# Fitting a nanobody to a 3-keto-disaccharide hydrolase domain-containing protein

A tryptophan on one of the target's strands was the landmark of this site, with a lysine two residues along and tyrosines, isoleucines and arginines nearby. The target was a 3-keto-disaccharide hydrolase domain-containing protein, possibly just one domain of it, and the binder was a nanobody. All structures and binding effects here came from computer prediction, not from bench experiments.

Target sequence: MYVDAAVSSFFKPISGRTDQAAGIIFRIQDKDNYYILRVNALEDNINLYKYVAGRRSLIKGVPVNVESGKWQELRVENTGNRIQGFLNGQMVVEATDDTFSAGGVGIWTKADSVTCFDNVQITAR

Starting nanobody: QVQLVESGGGLVQSGDSLRLSCTASGRISDIQENGWYRQAPGKRRELVADIMGSGSAEYADSVKGRFTISRDNTKDTVYLQMNSLKPEDTAVYYCNADDILKGLSYWGKGTQVTVSS

A model of the two together, with the target as the first chain:
């Protein structure tokens, strides 16, 4: 259970049959209510979504270069209603949203095989 | 762990309809997103349609108005109704399930859809 936090993980998009996406999920209430900061190496973007009662809404999407086959760092920082997303240390997305104020954290990948995360870190703020 | 099995593909003529089914070995009511993707020879896999736990659905522009995704939690099955098929819809169609809270994604082996002119 976290109110304000920084969550980071390294990820490596692996080419193959799958979509090359990974994400950090945060302020998790349940399976139908949470935020996700999602990076996609095939589409070259980072999108901040929220799920409310199982309905996905885009808060903000940003085109960025996301290299396939290379370890990269994804990080989210949240303070109050401010949400900041970082790729390799650079802030690439910033938004405000009041839907959730606290909750669980996790990571997710769209790969159909081997887990591509390393060094998950959580820092309460 | 969830296995996904697609069925319902085949060879049809332009203008025909097909319904694809994707049956899961586990409960899909716990899955945050289910999707249908397709891959034509020499092309990258692309999203066709997805459906969220709320029942809300999104579609690729190329299939809007012709394809409908639905899911039946009592049968653990996701459907893709494909109407007004075109030769451009020819591809292997893959079922996908995203168990986002468990950090996992599942894919089926695919079913071939071929639309002749």
């Amino acid at each position: 259970m976290y109110v304000d936090a920084a969550v980071s993980s390294f990820f490596k998009p692996i080419s193959g049959r799958t979509d090359q996406a990974a994400g950090i999920i945060f302020r998790i209430q349940d399976k139908d209510n949470y935020y996700i900061l999602r990076v996609n190496a095939l589409e070259d973007n980072i999108n901040l979504y929220k799920y409310v009662a199982g309905r996905r809404s885009l808060i903000k999407g940003v085109p960025v270069n996301v290299e396939s086959g290379k370890w990269q760092e994804l990080r989210v920082e949240n303070t109050g209603n401010r949400i900041q997303g970082f790729l390799n240390g650079q802030m690439v997305v910033e938004a405000t949203d009041d839907t959730f104020s606290a909750g669980g954290v996790g990571i997710w990948t769209k790969a159909d095989s081997v887990t591509c995360f390393d060094n998950v870190q959580i820092t309460a703020r | 762990q969830v296995q996904l099995v697609e069925s319902g593909g085949g060879l049809v003529q332009s203008g025909d309809s097909l319904r694809l089914s994707c049956t899961a070995s586990g409960r899909i009511s716990d899955i945050q997103e289910n999707g249908w993707y397709r891959q034509a020879p020499g092309k990258r896999r692309e999203l066709v349609a997805d459906i969220m736990g709320s029942g809300s659905a999104e579609y690729a522009d190329s299939v809007k108005g012709r394809f409908t995704i639905s899911r039946d939690n009592t049968k653990d099955t996701v459907y893709l109704q494909m109407n007004s098929l075109k030769p451009e819809d020819t591809a292997v169609y893959y079922c996908n399930a995203d168990d986002i809270l468990k950090g996992l994604s599942y894919w089926g082996k695919g079913t071939q859809v071929t639309v002749s002119s």

Numbering runs sequentially along each chain, without an antibody scheme, and every replacement was in the binder.

At the start, the binder's CDR3 lay against target W108, K110 and a hydrophobic patch around I25 and Y34. CDR2 met target G54, R55 and R56, while CDR1 reached K31, Y34, R38, Y51 and R56. Each variant was built on the running best and compared with it.

## 1. D98E

D98E, in CDR3, was far inferior by the score. The aspartate had rested on target W108 and formed a salt bridge with K110, whereas the variant had no reliable predicted pose. Glutamate keeps the charge but adds a carbon, suggesting that the acid's reach mattered.

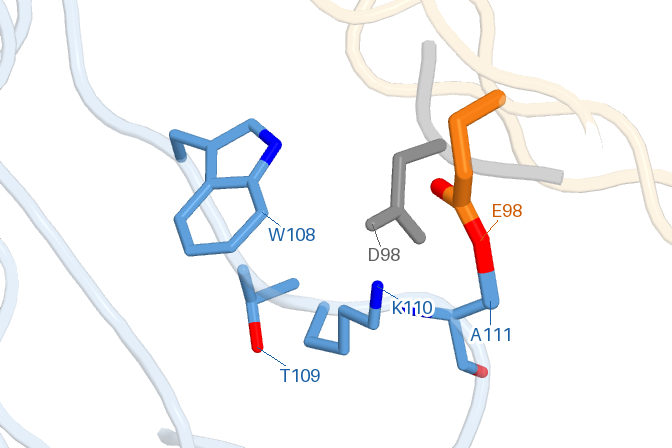
D98E beside target W108, T109, K110 and A111, with the old side chain gray, the new one orange and target residues blue. In every panel, a dashed line is a polar contact in that particular model; the discussion ignores those that don't recur across predictions.

## 2. E58D+S105L

By the score, E58D+S105L was inferior. Binder E58 in CDR2 had paired with target R56, and S105 in CDR3 had lain against target K110. The variant could not be placed confidently, and either the shorter acid or the bulkier leucine might have been responsible.

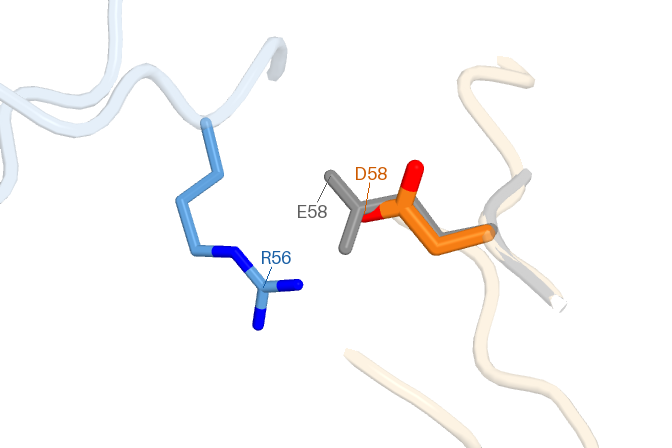
E58D near target R56, with the variant overlaid on the earlier design's pose.

## 3. G53L

Replacing CDR2 G53 with leucine gave an inferior score. The glycine had only grazed target G54, and no dependable pose emerged with leucine. The loop may have needed glycine's small size or backbone freedom.

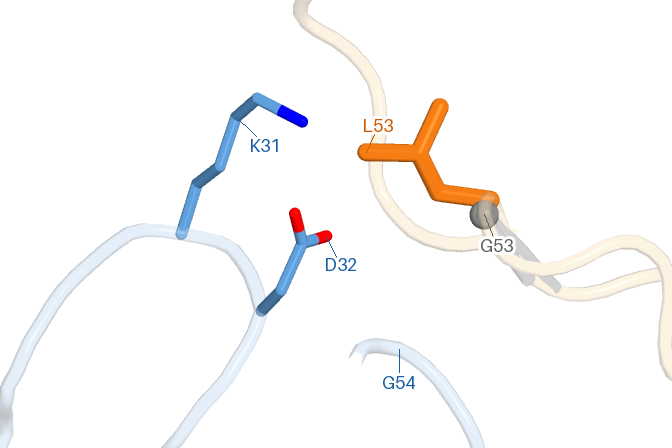
G53L near target K31, D32 and G54, with the variant overlaid on the earlier design's pose.

## 4. G103N

The CDR3 replacement G103N scored as far inferior. Glycine had made only faint contact with target I107, W108 and T109, and asparagine left the binding mode uncertain. A glycine can look idle while letting two backbones approach closely, which may have been its role here.

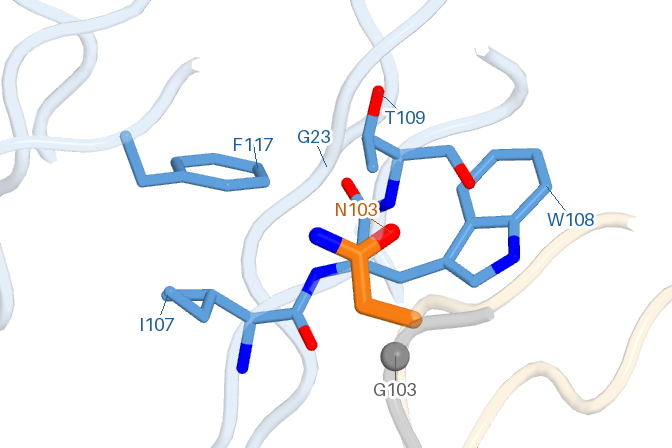
G103N near target I107, W108 and T109, with the variant overlaid on the earlier design's pose.

## 5. G103L

With G103L, the score was also far inferior. Glycine's light contact with target I107, W108 and T109 again gave way to an unreliable pose. Since polar and hydrophobic side chains both failed, space or backbone geometry was a likelier constraint than polarity.

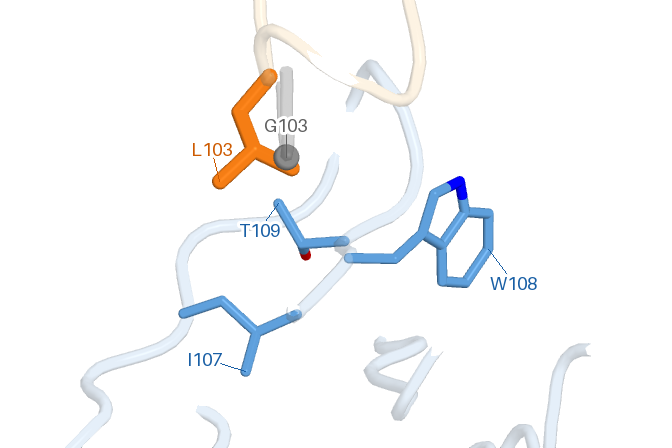
G103L beside target I107, W108 and T109.

## 6. E58R+I100M

E58R+I100M proved far inferior by the score. Binder E58 had formed a salt bridge with target R56, and CDR3 I100 had nestled against target I25, Y34 and W108. No trustworthy pose remained. Arginine facing arginine could repel, and flexible methionine might fit the patch poorly, but the two effects were not separated.

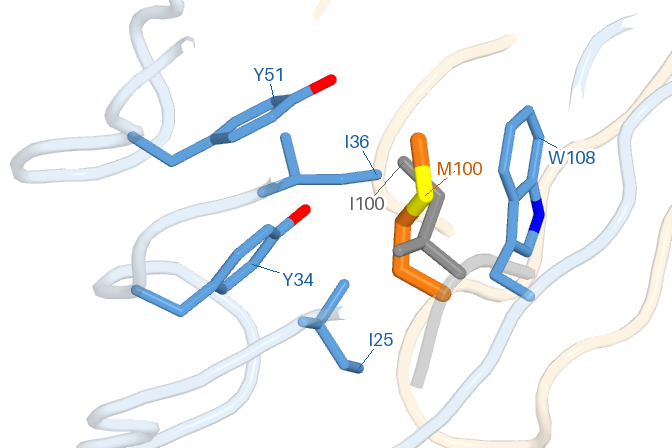
I100M among target I25, Y34, I36, Y51 and W108.

## 7. S56W+E58Y

The score rated the CDR2 pair S56W+E58Y inferior. Binder S56 had touched and hydrogen-bonded to target R55, next to the salt bridge from binder E58 to target R56. Aromatic rings can stack on arginines, but this variant had no convincing pose. Added bulk and the lost charge were both possible causes.

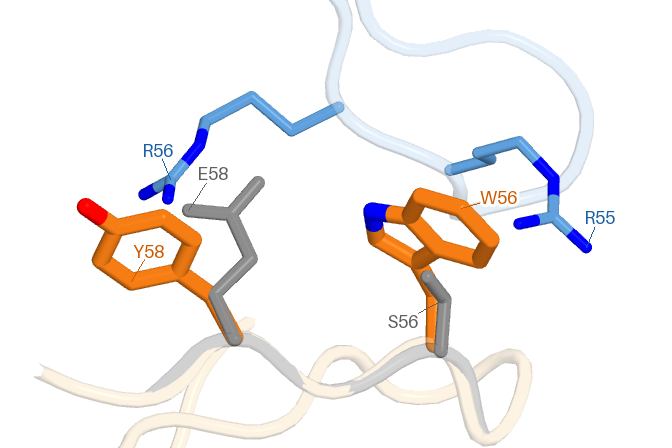
S56W+E58Y near target R55 and R56, with the variant overlaid on the earlier design's pose.

## 8. M52F

M52F, in CDR2, was far superior by the score and became the running best. Methionine had touched target R55 and R56, while phenylalanine lay against R56 alone. A flat ring suits arginine's planar, charged head, so a cation–π interaction may have helped.

Elsewhere, binder R45 gained a salt bridge with target D112, and binder S105 met target A111 and hydrogen-bonded to its backbone. Binder D50 lost its salt bridge with target R56. The benefit may therefore have included a wider resettling of the interface.

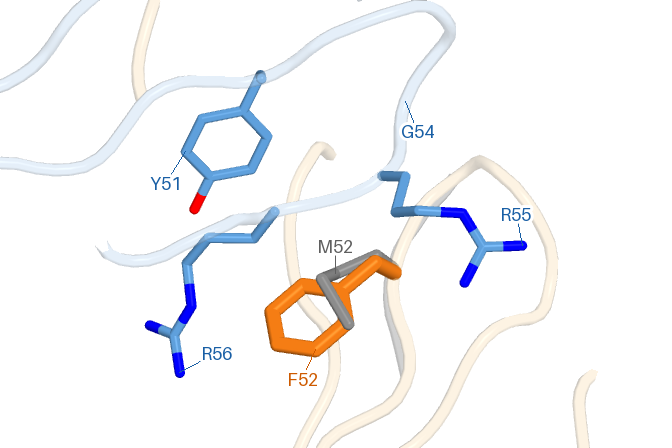
M52F beside target Y51, G54, R55 and R56.

## 9. N96D+L101I

Two CDR3 replacements, N96D+L101I, produced a superior score, and both were carried forward. At binder position 96, a hydrogen bond to target K110 became a salt bridge, plausibly a good use of an acid the same size as asparagine. Binder I101 kept leucine's contacts with target K31 and Y34 but no longer reached I28.

Binder Q32 and D98 gained packing against target K31 and K110, respectively. Binder R44 lost a hydrogen bond to the backbone of target L42, and R45 lost its bridge to target D112.

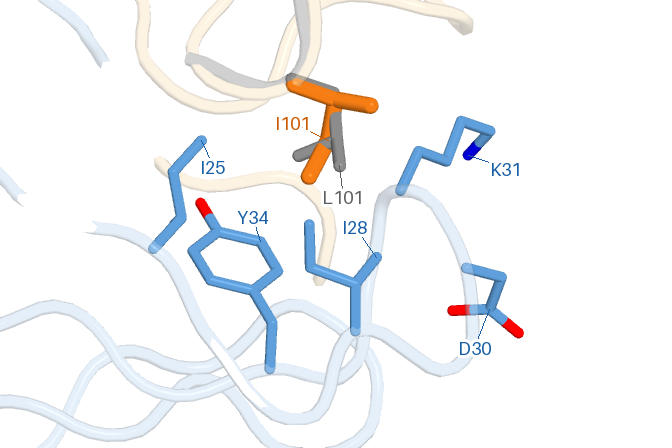
L101I near target I25, I28, D30, K31 and Y34.

## 10. I101L

The reversal I101L left the score essentially level, so isoleucine stayed. Leucine recovered target I28 alongside K31 and Y34, while binder Q32 lost its packing and hydrogen bond with target K31. Since either side chain served, N96D probably accounted for the previous gain.

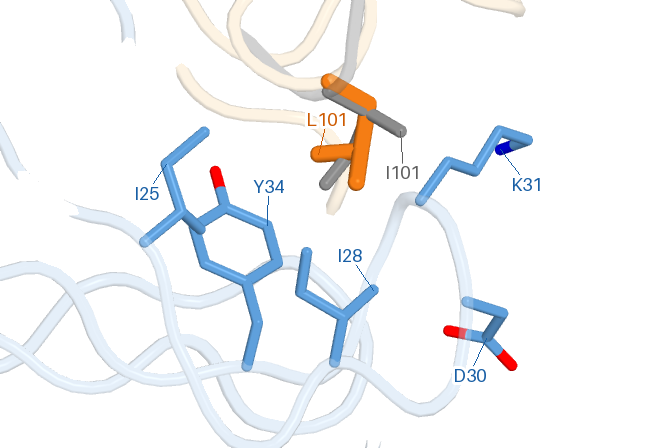
I101L near target I25, I28, D30, K31 and Y34.

## 11. D30F+F52Y

Far inferior was the score's verdict on D30F+F52Y. Binder D30 in CDR1 had only brushed target K31, and F52 had rested on target R56. The variant's pose was unresolved. Losing an acid near a lysine or crowding the ring's site with a hydroxyl could have hurt, but neither replacement was tested alone.

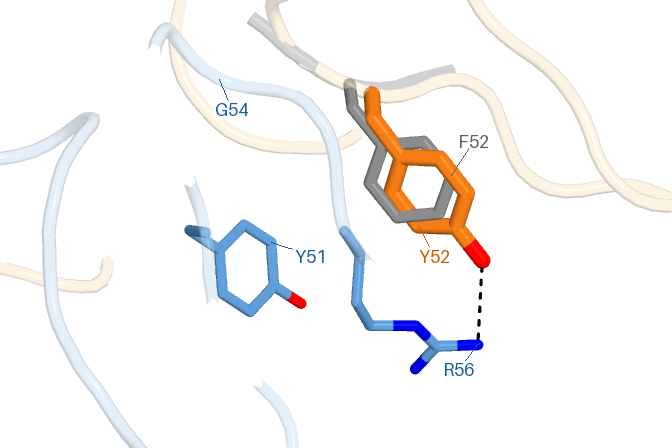
F52Y beside target Y51, G54 and R56.

## 12. S56T

S56T made no real difference to the score and was not kept. Serine and threonine both lay against target R55, so this CDR2 position apparently had room for a methyl group but gained nothing from it.

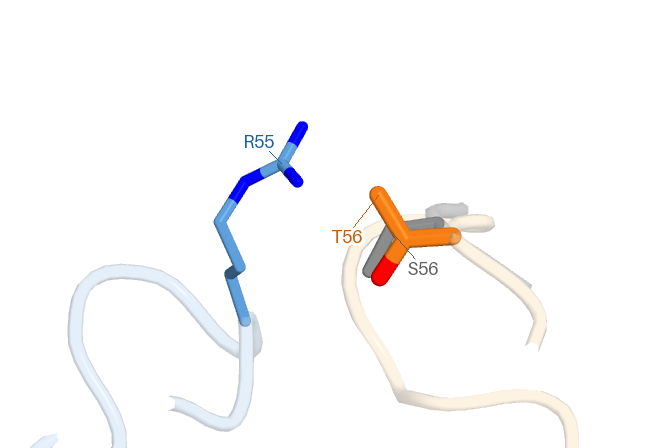
S56T beside target R55.

## 13. S105L

On its own, S105L was far inferior by the score. Serine had fitted against target K110 and A111 and hydrogen-bonded to the A111 backbone. Leucine, which is larger and lacks the hydroxyl, yielded no credible pose. It might thus have hurt variant 2 as well, leaving the effect of E58D unknown.

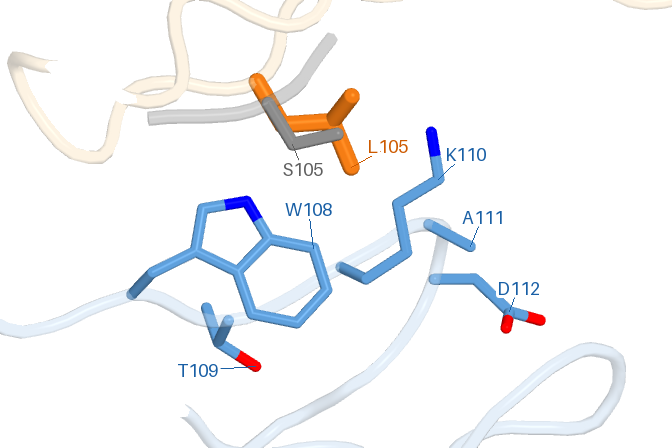
S105L beside target W108, T109, K110, A111 and D112.

## 14. I100H

The score placed I100H as superior, making it the running best. Isoleucine had by then been touching target I25, Y34, Y51 and W108. Histidine kept all four, reached I36 and hydrogen-bonded to Y34. A compact ring with polar nitrogens seemed well suited to a hydrophobic pocket containing tyrosine hydroxyls.

Binder G103 and S105 also gained hydrogen bonds to the backbone of target T109. Packing was lost between binder Q32 and target K31, binder I101 and target Y34, and binder S105 and target A111.

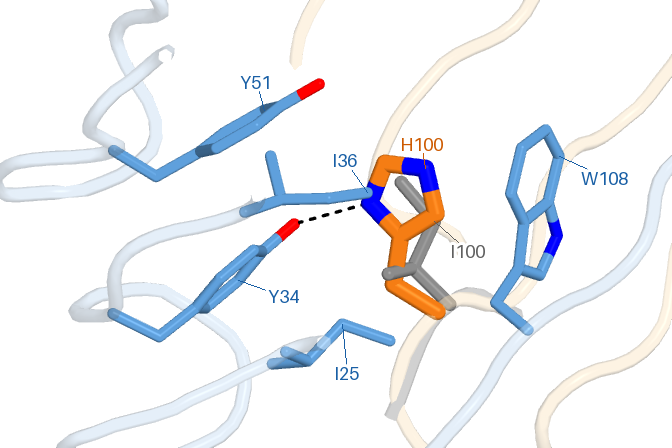
I100H among target I25, Y34, I36, Y51 and W108.

## 15. S54L

In CDR2, S54L brought a far inferior score. Serine had sat against target G54 and R55, with a backbone-to-backbone hydrogen bond to G54, whereas leucine merely skimmed G54. Binder I101 regained target Y34, but binder G103 lost its bond to target T109. The larger side chain probably pushed the loop away, with effects extending to CDR3.

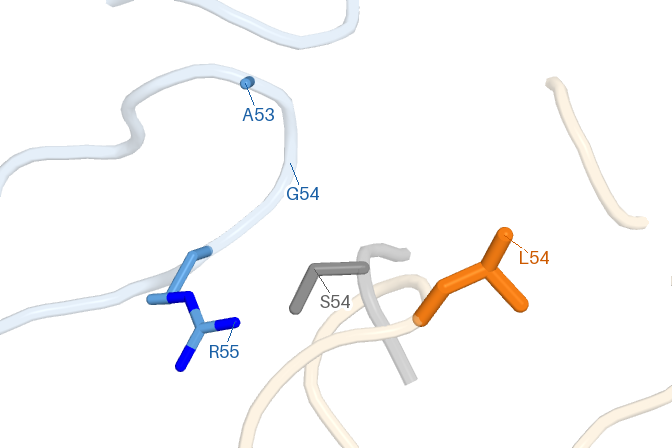
S54L beside target A53, G54 and R55.

## 16. L104S

L104S, in CDR3, scored about on a par with the running best and was not adopted. Both residues hydrogen-bonded to target W108 through their own backbone, which probably explained why the side chain mattered little.

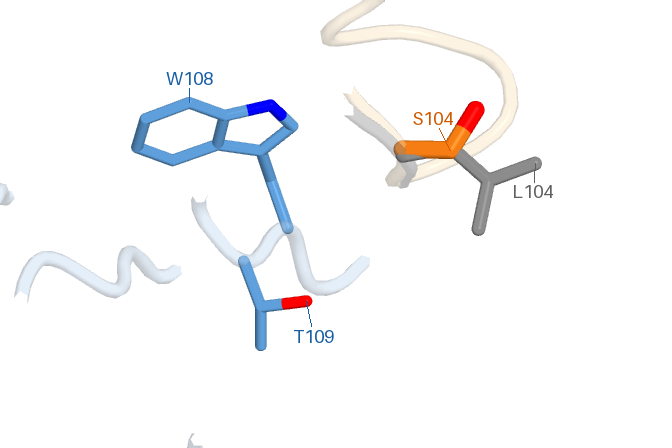
L104S beside target W108 and T109.

## The overall best and what the target wanted

The best design was variant 14, carrying M52F+N96D+I100H+L101I. It was far superior to the start by the score, and its interface was confidently predicted.

Final nanobody: QVQLVESGGGLVQSGDSLRLSCTASGRISDIQENGWYRQAPGKRRELVADIFGSGSAEYADSVKGRFTISRDNTKDTVYLQMNSLKPEDTAVYYCDADDHIKGLSYWGKGTQVTVSS

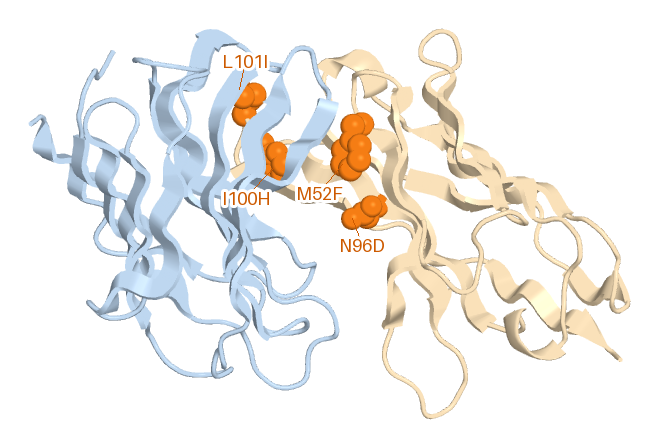
The whole final complex, with the target pale blue, the binder pale orange and side chains that differ from the start as orange spheres.

Around target K110, the predictions favored short acids at binder positions 96 and 98. In the target pocket formed by I25, Y34, I36, Y51 and W108, they favored histidine at binder 100, which combined packing with a hydrogen bond.

Against target R56, they favored phenylalanine at binder 52. In the final model, binder E33, D50 and E58 all formed salt bridges with that arginine, and E33 also with target R38, although no variant isolated these acids' contributions.

Where the binder met target backbone, the predictions favored small residues: glycine at binder 53 and 103, and serine at 54 and 105. There was some freedom at binder 56 (serine or threonine), 101 (leucine or isoleucine) and 104 (leucine or serine). The clearest things to avoid, for predicted binding, were a longer acid at binder 98 and extra bulk at 53, 54, 103 or 105.